# Designing a minibinder against a HicB family antitoxin

A glutamate on a target loop lies amid several side chains of the starting binder. The target is a bacterial HicB family antitoxin from a type II toxin-antitoxin system, and the binder has 63 residues.

Target: MNMKKFSKKIRCLSENPCNGELHLKTIKYKLNVKGKIIAIPDIEVWECNLCREHFYPYESSKKIDLYKQYSGKIMLRINPEIHSKLVQIAKKHHRSLNQEINYLLRKNTLTHKNTFFHH

Starting binder: MLKVEFKPEKGKQTVIIIKDGKPILEFKRKSPSLESQEKILSNVIENAEEGEEVEAYIIKEDN

Backbone model:
């Protein structure tokens, strides 16, 4: 009973001989989507301190799968006056138009989520 | 209890480790073999808590 719990200290799971230990760290995971390399932020991964192999928590693997399934590339036709306002707001906040739109959409989806059973 | 699933995927293999009915790890291997599969299972057994059962499931690809 010296290892306490599986999640605190894990021996390397490599198919090759390795006596290393796995340590949890956060990385930017690089993914190829239709020829484009994207970086997925905040991916937790178990990394071996000797062989540097990566083993993914299940939730990390599912987040990566989400980015494989939904590219986020969509075409929208936006009212020209709204489009102009979005460009101006993005510039005011020192971020790209895409970043501003994602911020506004995320903000709105979080607001509606907490009242699920009223809809 | 730990369960280890080995799922084939066109020359690759997905390994899923399940603890007490909840999946906790998932990773992929290139060019899997029975020998390398046994080494992964041995490593999972070594990481198991004292007295914890470990079961392994090989999911065969039917073609």
């Amino acid at each position: 009973m010296n290892m306490k719990k599986f999640s605190k200290k894990i021996r390397c799971l490599s198919e090759n001989p390795c006596n290393g230990e796995l340590h949890l760290k956060t990385i930017k995971y690089k993914l190829n989507v239709k020829g484009k390399i994207i970086a997925i932020p905040d991916i937790e991964v178990w990394e071996c301190n000797l062989c540097r192999e990566h083993f993914y928590p299940y939730e990390s693997s599912k987040k990566i799968d989400l980015y494989k399934q939904y590219s986020g590339k969509i075409m929208l036709r936006i009212n020209p006056e709204i489009h102009s306002k979005l460009v101006q707001i993005a510039k005011k906040h020192h971020r790209s138009l895409n970043q501003e739109i994602n911020y506004l959409l995320r903000k709105n989806t979080l607001t509606h989520k907490n009242t699920f059973f009223h809809h | 209890m730990l369960k280890v699933e080995f799922k084939p995927e066109k020359g690759k293999q997905t390994v899923i480790i399940i603890k007490d009915g909840k999946p906790i790890l998932e990773f992929k291997r290139k060019s899997p073999s029975l020998e390398s599969q046994e080494k992964i299972l041995s490593n999972v057994i070594e990481n198991a808590e004292e007295g914890e059962e470990v079961e392994a499931y090989i999911i065969k690809e039917d073609n």

Structures and outcomes here come from computer prediction, with no assay behind them.

The binder's third strand pairs with target Y56 and Y58, while its helix lies along the loop carrying R11, L13 and that glutamate, E15. Every change is made in the binder, and each mutant is built on and compared with the baseline, the best design so far.

## Mutant 1: K22->E, V44->T, N47->L, E49->G

Problem: Helix residue N47 hydrogen-bonds to target R11's backbone and rests against F6 and I10; the others contribute little contact. What happens?

Solution: The mutant scores far below the baseline and has no reliable pose. Leucine cannot make that bond, one possible cause among four changes.

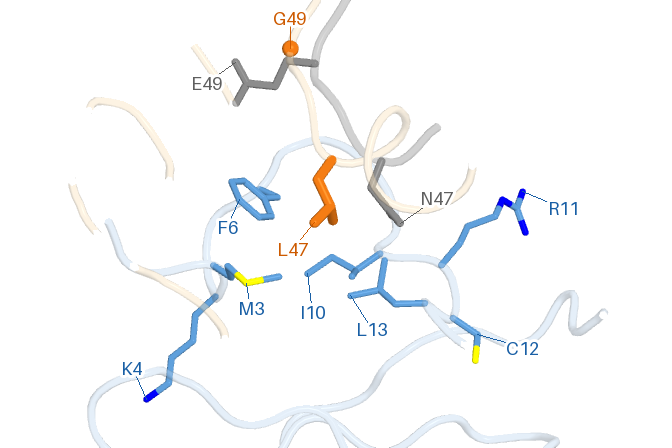
N47->L and E49->G near target F6, I10 and R11, with old side chains gray, new ones orange and target residues blue. Throughout, dashed lines are the polar contacts of just the one model drawn; the text counts only contacts that most of the models share.

## Mutant 2: K30->N, K39->Y, I40->Y, V44->F

Problem: K39 and I40 lean on target E15, K30 grazes it, and V44 grazes L13. How do three aromatics fare on the helix?

Solution: Predicted binding is greatly reduced, and placement becomes uncertain. The rings may crowd the loop.

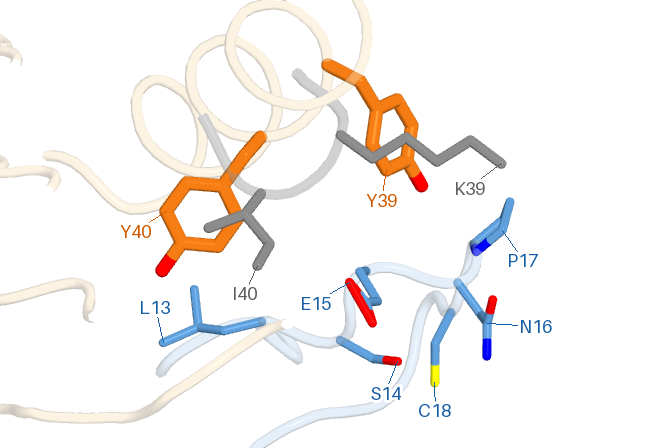
K39->Y and I40->Y beside target L13, E15 and P17.

## Mutant 3: R29->H, N47->Y

Problem: Strand residue R29 forms a salt bridge with target E15, and N47 bonds to R11. Can rings substitute?

Solution: The calculation strongly disfavors the pair, finding no dependable pose. Tyrosine may be too bulky for asparagine's place.

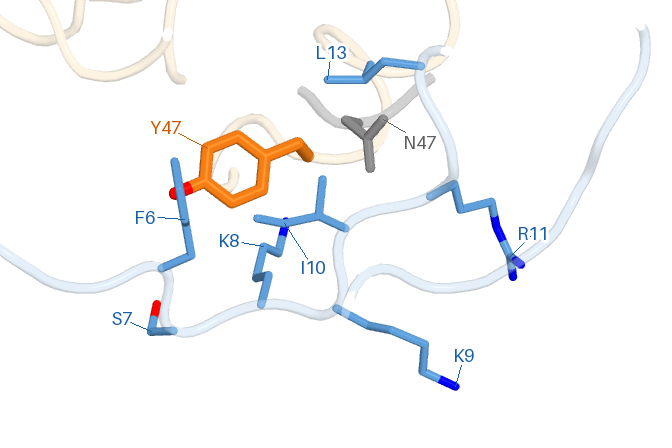
N47->Y near target F6, I10 and R11.

## Mutant 4: R29->I, E46->R

Problem: R29 has its salt bridge, while helix residue E46 only brushes target R11. What does moving the arginine do?

Solution: Predicted binding is improved, and this becomes the baseline. R46 hydrogen-bonds to target N19 and the backbones of R11, C12 and C18. I29 just skims E15, which gains a bond from binder S36. This network probably outweighs the lost bridge and R11's like charge, though neither change is tested alone.

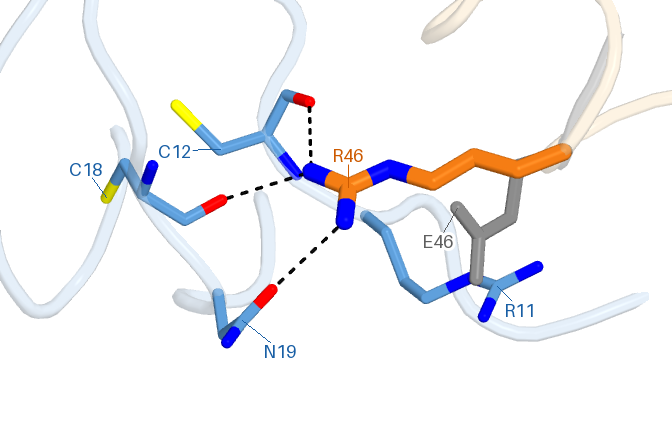
E46->R among target R11, C12, C18 and N19.

## Mutant 5: L25->N, R46->F, N47->L, E49->D

Problem: L25 lightly touches a hydrophobic target patch including F55 and P57, R46 and N47 bond to the loop, and E49 is free. Can polar and nonpolar trade places?

Solution: A large predicted loss follows, without a trustworthy pose. Nonpolar side chains at 46 and 47 presumably leave the loop's carbonyls unpartnered.

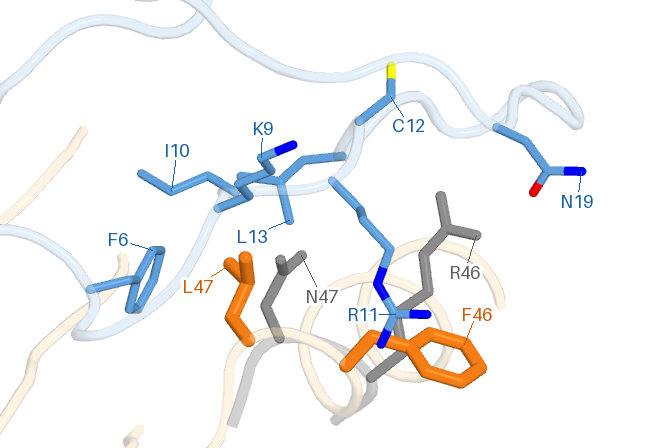
R46->F and N47->L, overlaid on the baseline pose, near target R11, C12 and N19.

## Mutant 6: P23->D, K39->L, N47->H, E49->Q

Problem: P23 rests on target Y58, K39 on E15 and N47 on R11; E49 is free. What follows?

Solution: This mutant is far inferior by the score. The binder shifts: D23 meets target F6, H47 bonds to C18's backbone, and the backbone bonds to Y56 and Y58 vanish. Losing that strand pairing is the likely cost.

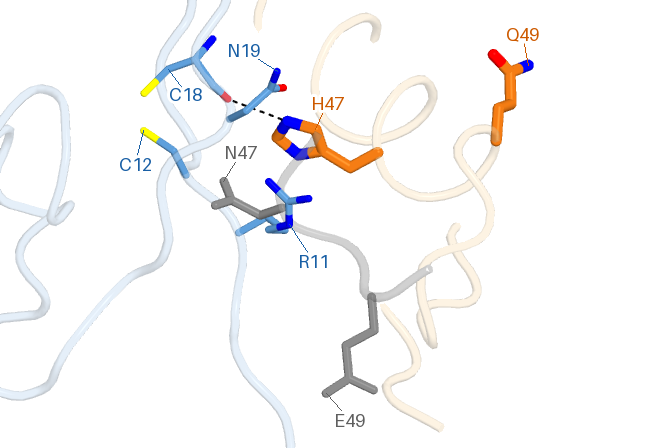
N47->H and E49->Q near target R11 and C18, with the baseline binder overlaid on the mutant's pose.

## Mutant 7: L2->Y, N43->L

Problem: First-strand L2 touches target F6; helix residue N43 touches L13 and bonds to S14's backbone. Does leucine suit that spot?

Solution: It scores below the baseline. L43 keeps L13 but loses the bond, Y2 leaves F6, and binder I40 leaves E15. The missing bond may matter, though its effect is not isolated.

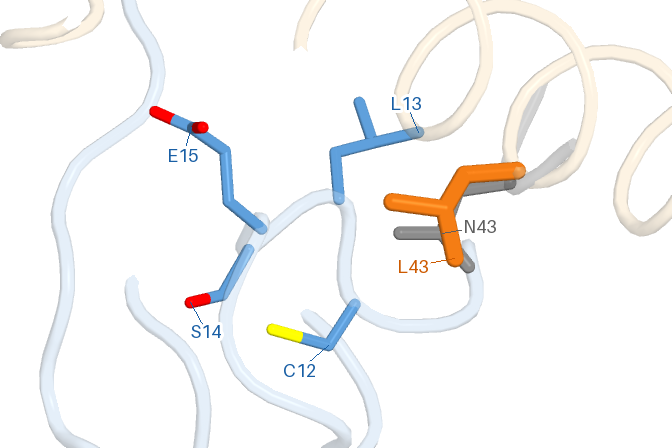
N43->L beside target L13 and S14.

## Mutant 8: P23->W, L25->Y, F27->V, N47->D

Problem: P23, L25 and F27 face hydrophobic target residues, with F27 against L13 and F55; N47 bonds to R11. Can the strand's bulk be redistributed?

Solution: Predicted binding is sharply reduced, with no settled pose. Valine may leave a gap, and aspartate cannot donate asparagine's hydrogen bond.

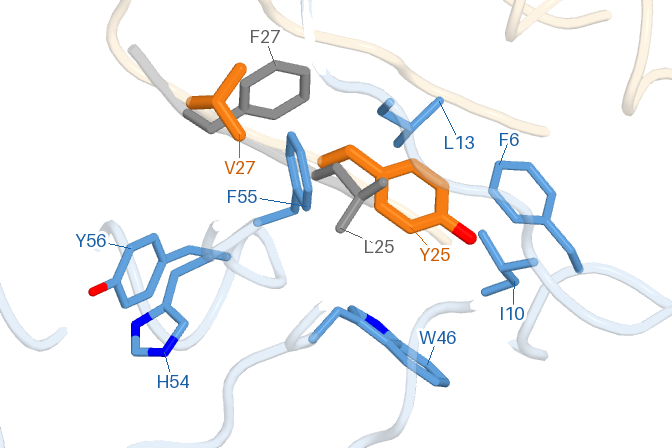
L25->Y and F27->V, overlaid on the baseline pose, near target L13, F55 and Y56.

## Mutant 9: I17->A, E26->K, F27->N, R46->A

Problem: Second-strand I17 grazes target L13, E26 forms a salt bridge with K62, F27 covers F55, and R46 bonds to the loop. What results?

Solution: The calculation heavily disfavors this mutant and cannot place it confidently. Removing both the ring and the arginine plausibly weakens two anchors.

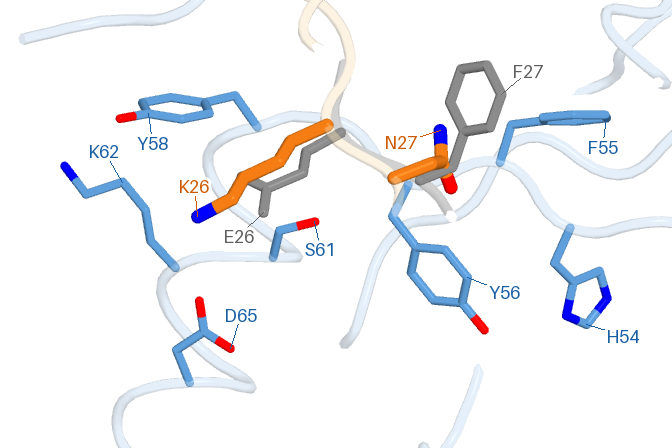
E26->K and F27->N near target F55, Y56 and K62.

## Mutant 10: E26->W, K39->Y

Problem: E26 touches target Y58, bonds to S61 and pairs with K62; K39 lies on E15. How do aromatics compare?

Solution: The result is a predicted loss. W26 keeps the backbone bond to Y56 and lies against Y56 and S61, while Y39 reaches P17. The added packing may not repay the lost polar contacts.

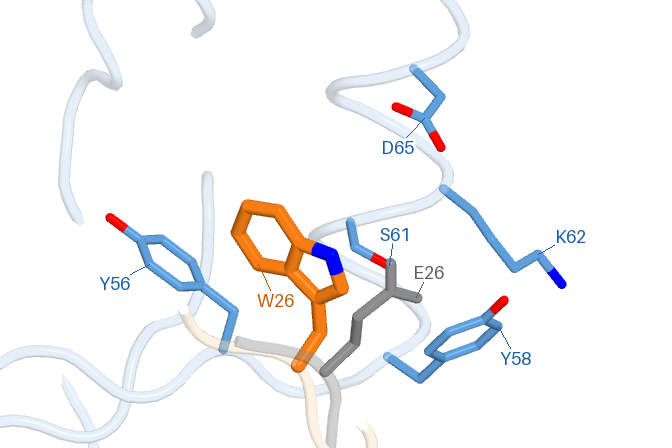
E26->W near target Y56, S61 and K62.

## Mutant 11: I17->Y, P23->V, L25->I, K30->R

Problem: I17 and L25 touch target L13 lightly, P23 meets Y58, and loop residue K30 has a backbone bond to E15. What do these mostly conservative changes do?

Solution: The mutant scores well below the baseline, and no pose is convincing. The contacts do not reveal why.

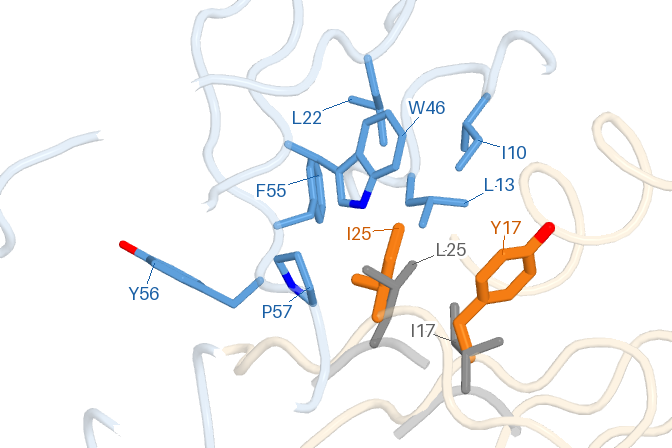
L25->I and I17->Y near target L13, F55 and P57.

## Mutant 12: L2->I, P23->V, E26->Y, K39->F

Problem: These positions touch target F6, Y58, K62 and E15, respectively. What if two charges become rings?

Solution: The predicted loss is large and the pose unresolved. Replacing proline is shared with mutants 6, 8 and 11, making it a suspect.

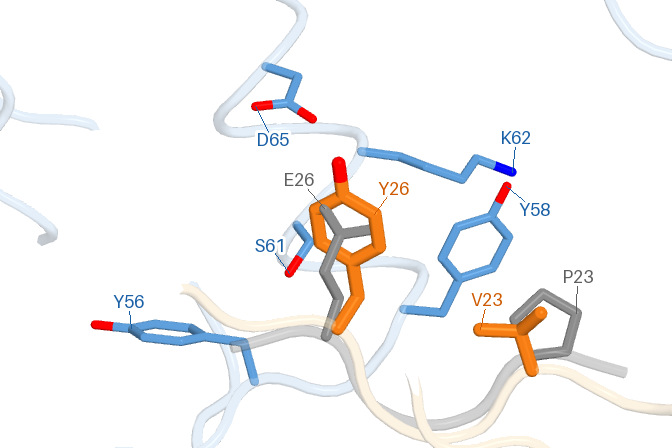
E26->Y and P23->V near target Y58, S61 and K62.

## Mutant 13: L2->Y, I17->Y, I40->V, V44->I

Problem: L2 touches target F6, I40 touches E15, and I17 and V44 skim L13. Does resizing them matter?

Solution: By the score, it is markedly inferior. Neither tyrosine holds a target contact and binder I24 loses F6, while V40 and I44 keep theirs. These small differences hardly explain the drop.

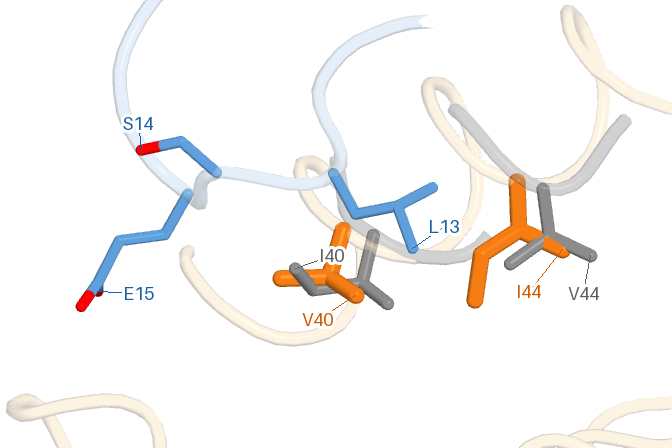
I40->V and V44->I beside target L13 and E15.

## Mutant 14: L2->M, E26->W, I29->T, K39->E

Problem: L2 meets target F6, E26 pairs with K62, and I29 and K39 flank E15. What happens with an acid beside that glutamate?

Solution: Predicted binding is essentially unchanged, so the baseline stays. M2 leaves F6, T29 meets E15, E39 extends to N16 and P17, and binder S31 gains a backbone bond to E15. W26 sits as before, so it is either tolerable or offset here.

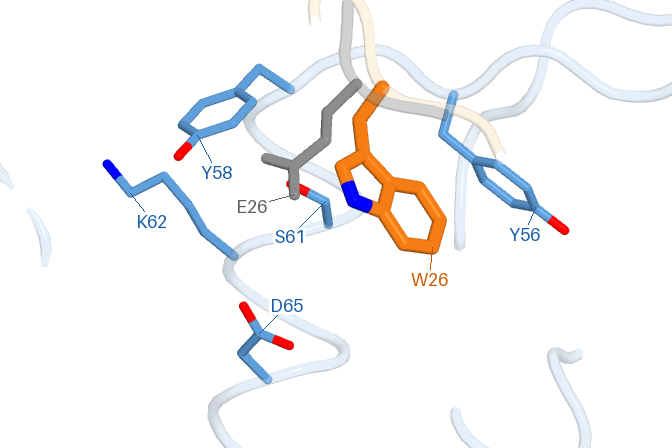
E26->W beside target Y56, Y58 and S61.

## Mutant 15: F27->W, Q37->R, K39->N, E49->D

Problem: F27 lies against target L13 and F55, K39 against E15, and Q37 and E49 are free. What do a larger ring and a shorter polar group bring?

Solution: This is a predicted gain, and all four changes enter the baseline. W27 keeps both partners, N39 adds a hydrogen bond to E15's backbone, and I29 settles against E15. R37 and D49 remain free. The broader ring and new bond may share the credit.

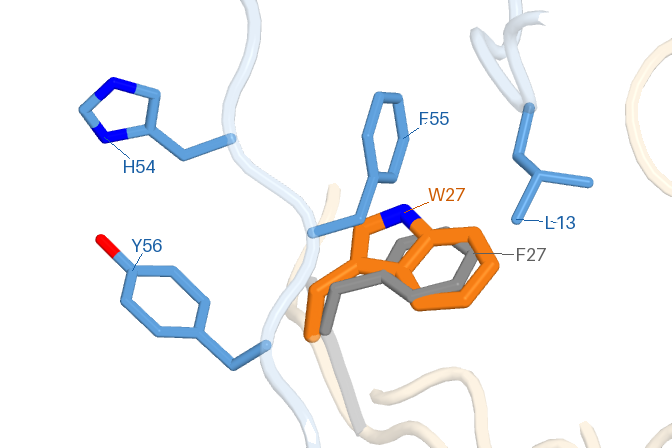
F27->W beside target L13 and F55.

## Mutant 16: E26->K, Y57->V

Problem: E26 lies between target K62 and D65; Y57, on the binder's fourth strand, has no lasting target contact. What does reversing the charge do?

Solution: It scores about level with the baseline, which stays. K26 forms a salt bridge with D65 instead of K62, apparently an even trade, and V57 remains free.

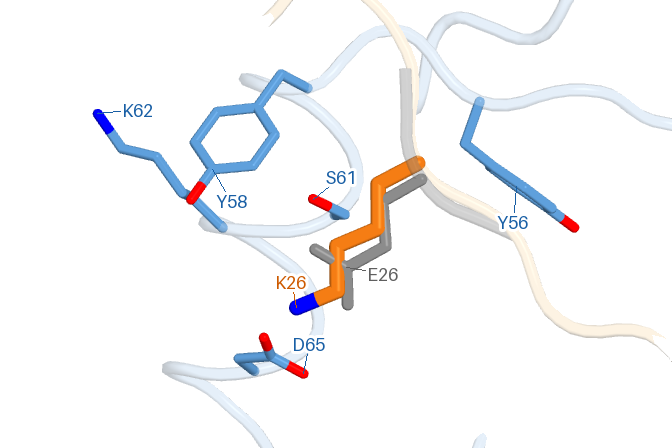
E26->K near target K62 and D65.

## Mutant 17: L2->I, E26->K

Problem: L2 now has no stable target contact, and E26 pairs with K62. How does the reversal fare in this company?

Solution: Predicted binding is about unchanged, and the baseline is retained. I2 stays free, and K26 again pairs with D65 while keeping the backbone bond to Y56, suggesting either charge suits.

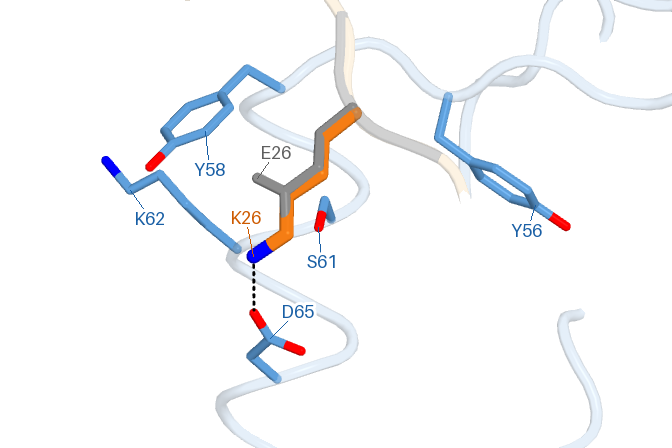
E26->K among target Y56, K62 and D65.

## What this target wants

The best design is mutant 15, carrying F27->W, R29->I, Q37->R, K39->N, E46->R and E49->D. It scores far above the start, with a confidently predicted interface.

Final binder: MLKVEFKPEKGKQTVIIIKDGKPILEWKIKSPSLESRENILSNVIRNADEGEEVEAYIIKEDN

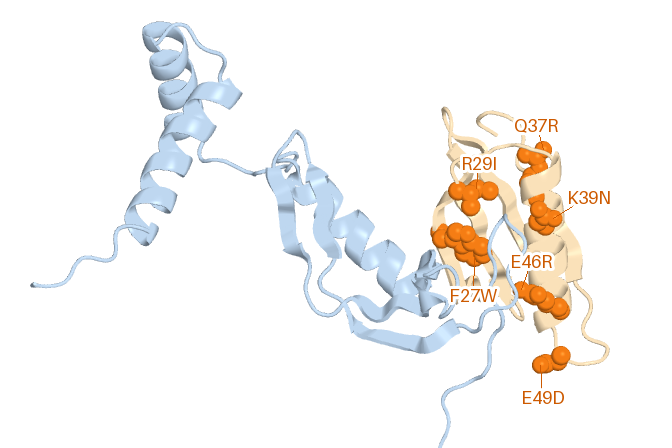
The final complex, with the target pale blue, the binder pale orange and changed side chains as orange spheres.

On the binder's strand, the predictions favor backbone pairing from positions 24 and 26 to target Y58 and Y56, with P23 and L25 retained and a large aromatic at 27 against target L13 and F55. Position 26 accepts either charge, and 29 needs no salt bridge.

On the helix, they favor hydrogen-bond donors facing the target loop: asparagines at 39, 43 and 47, arginine at 46, and S36 toward target E15.

They disfavor combinations that remove the donors at 43, 46 or 47, shrink the ring at 27, replace P23 or L25, or put aromatics at 39 and 40. Every mutant carries several changes, so these preferences for single positions remain inferences.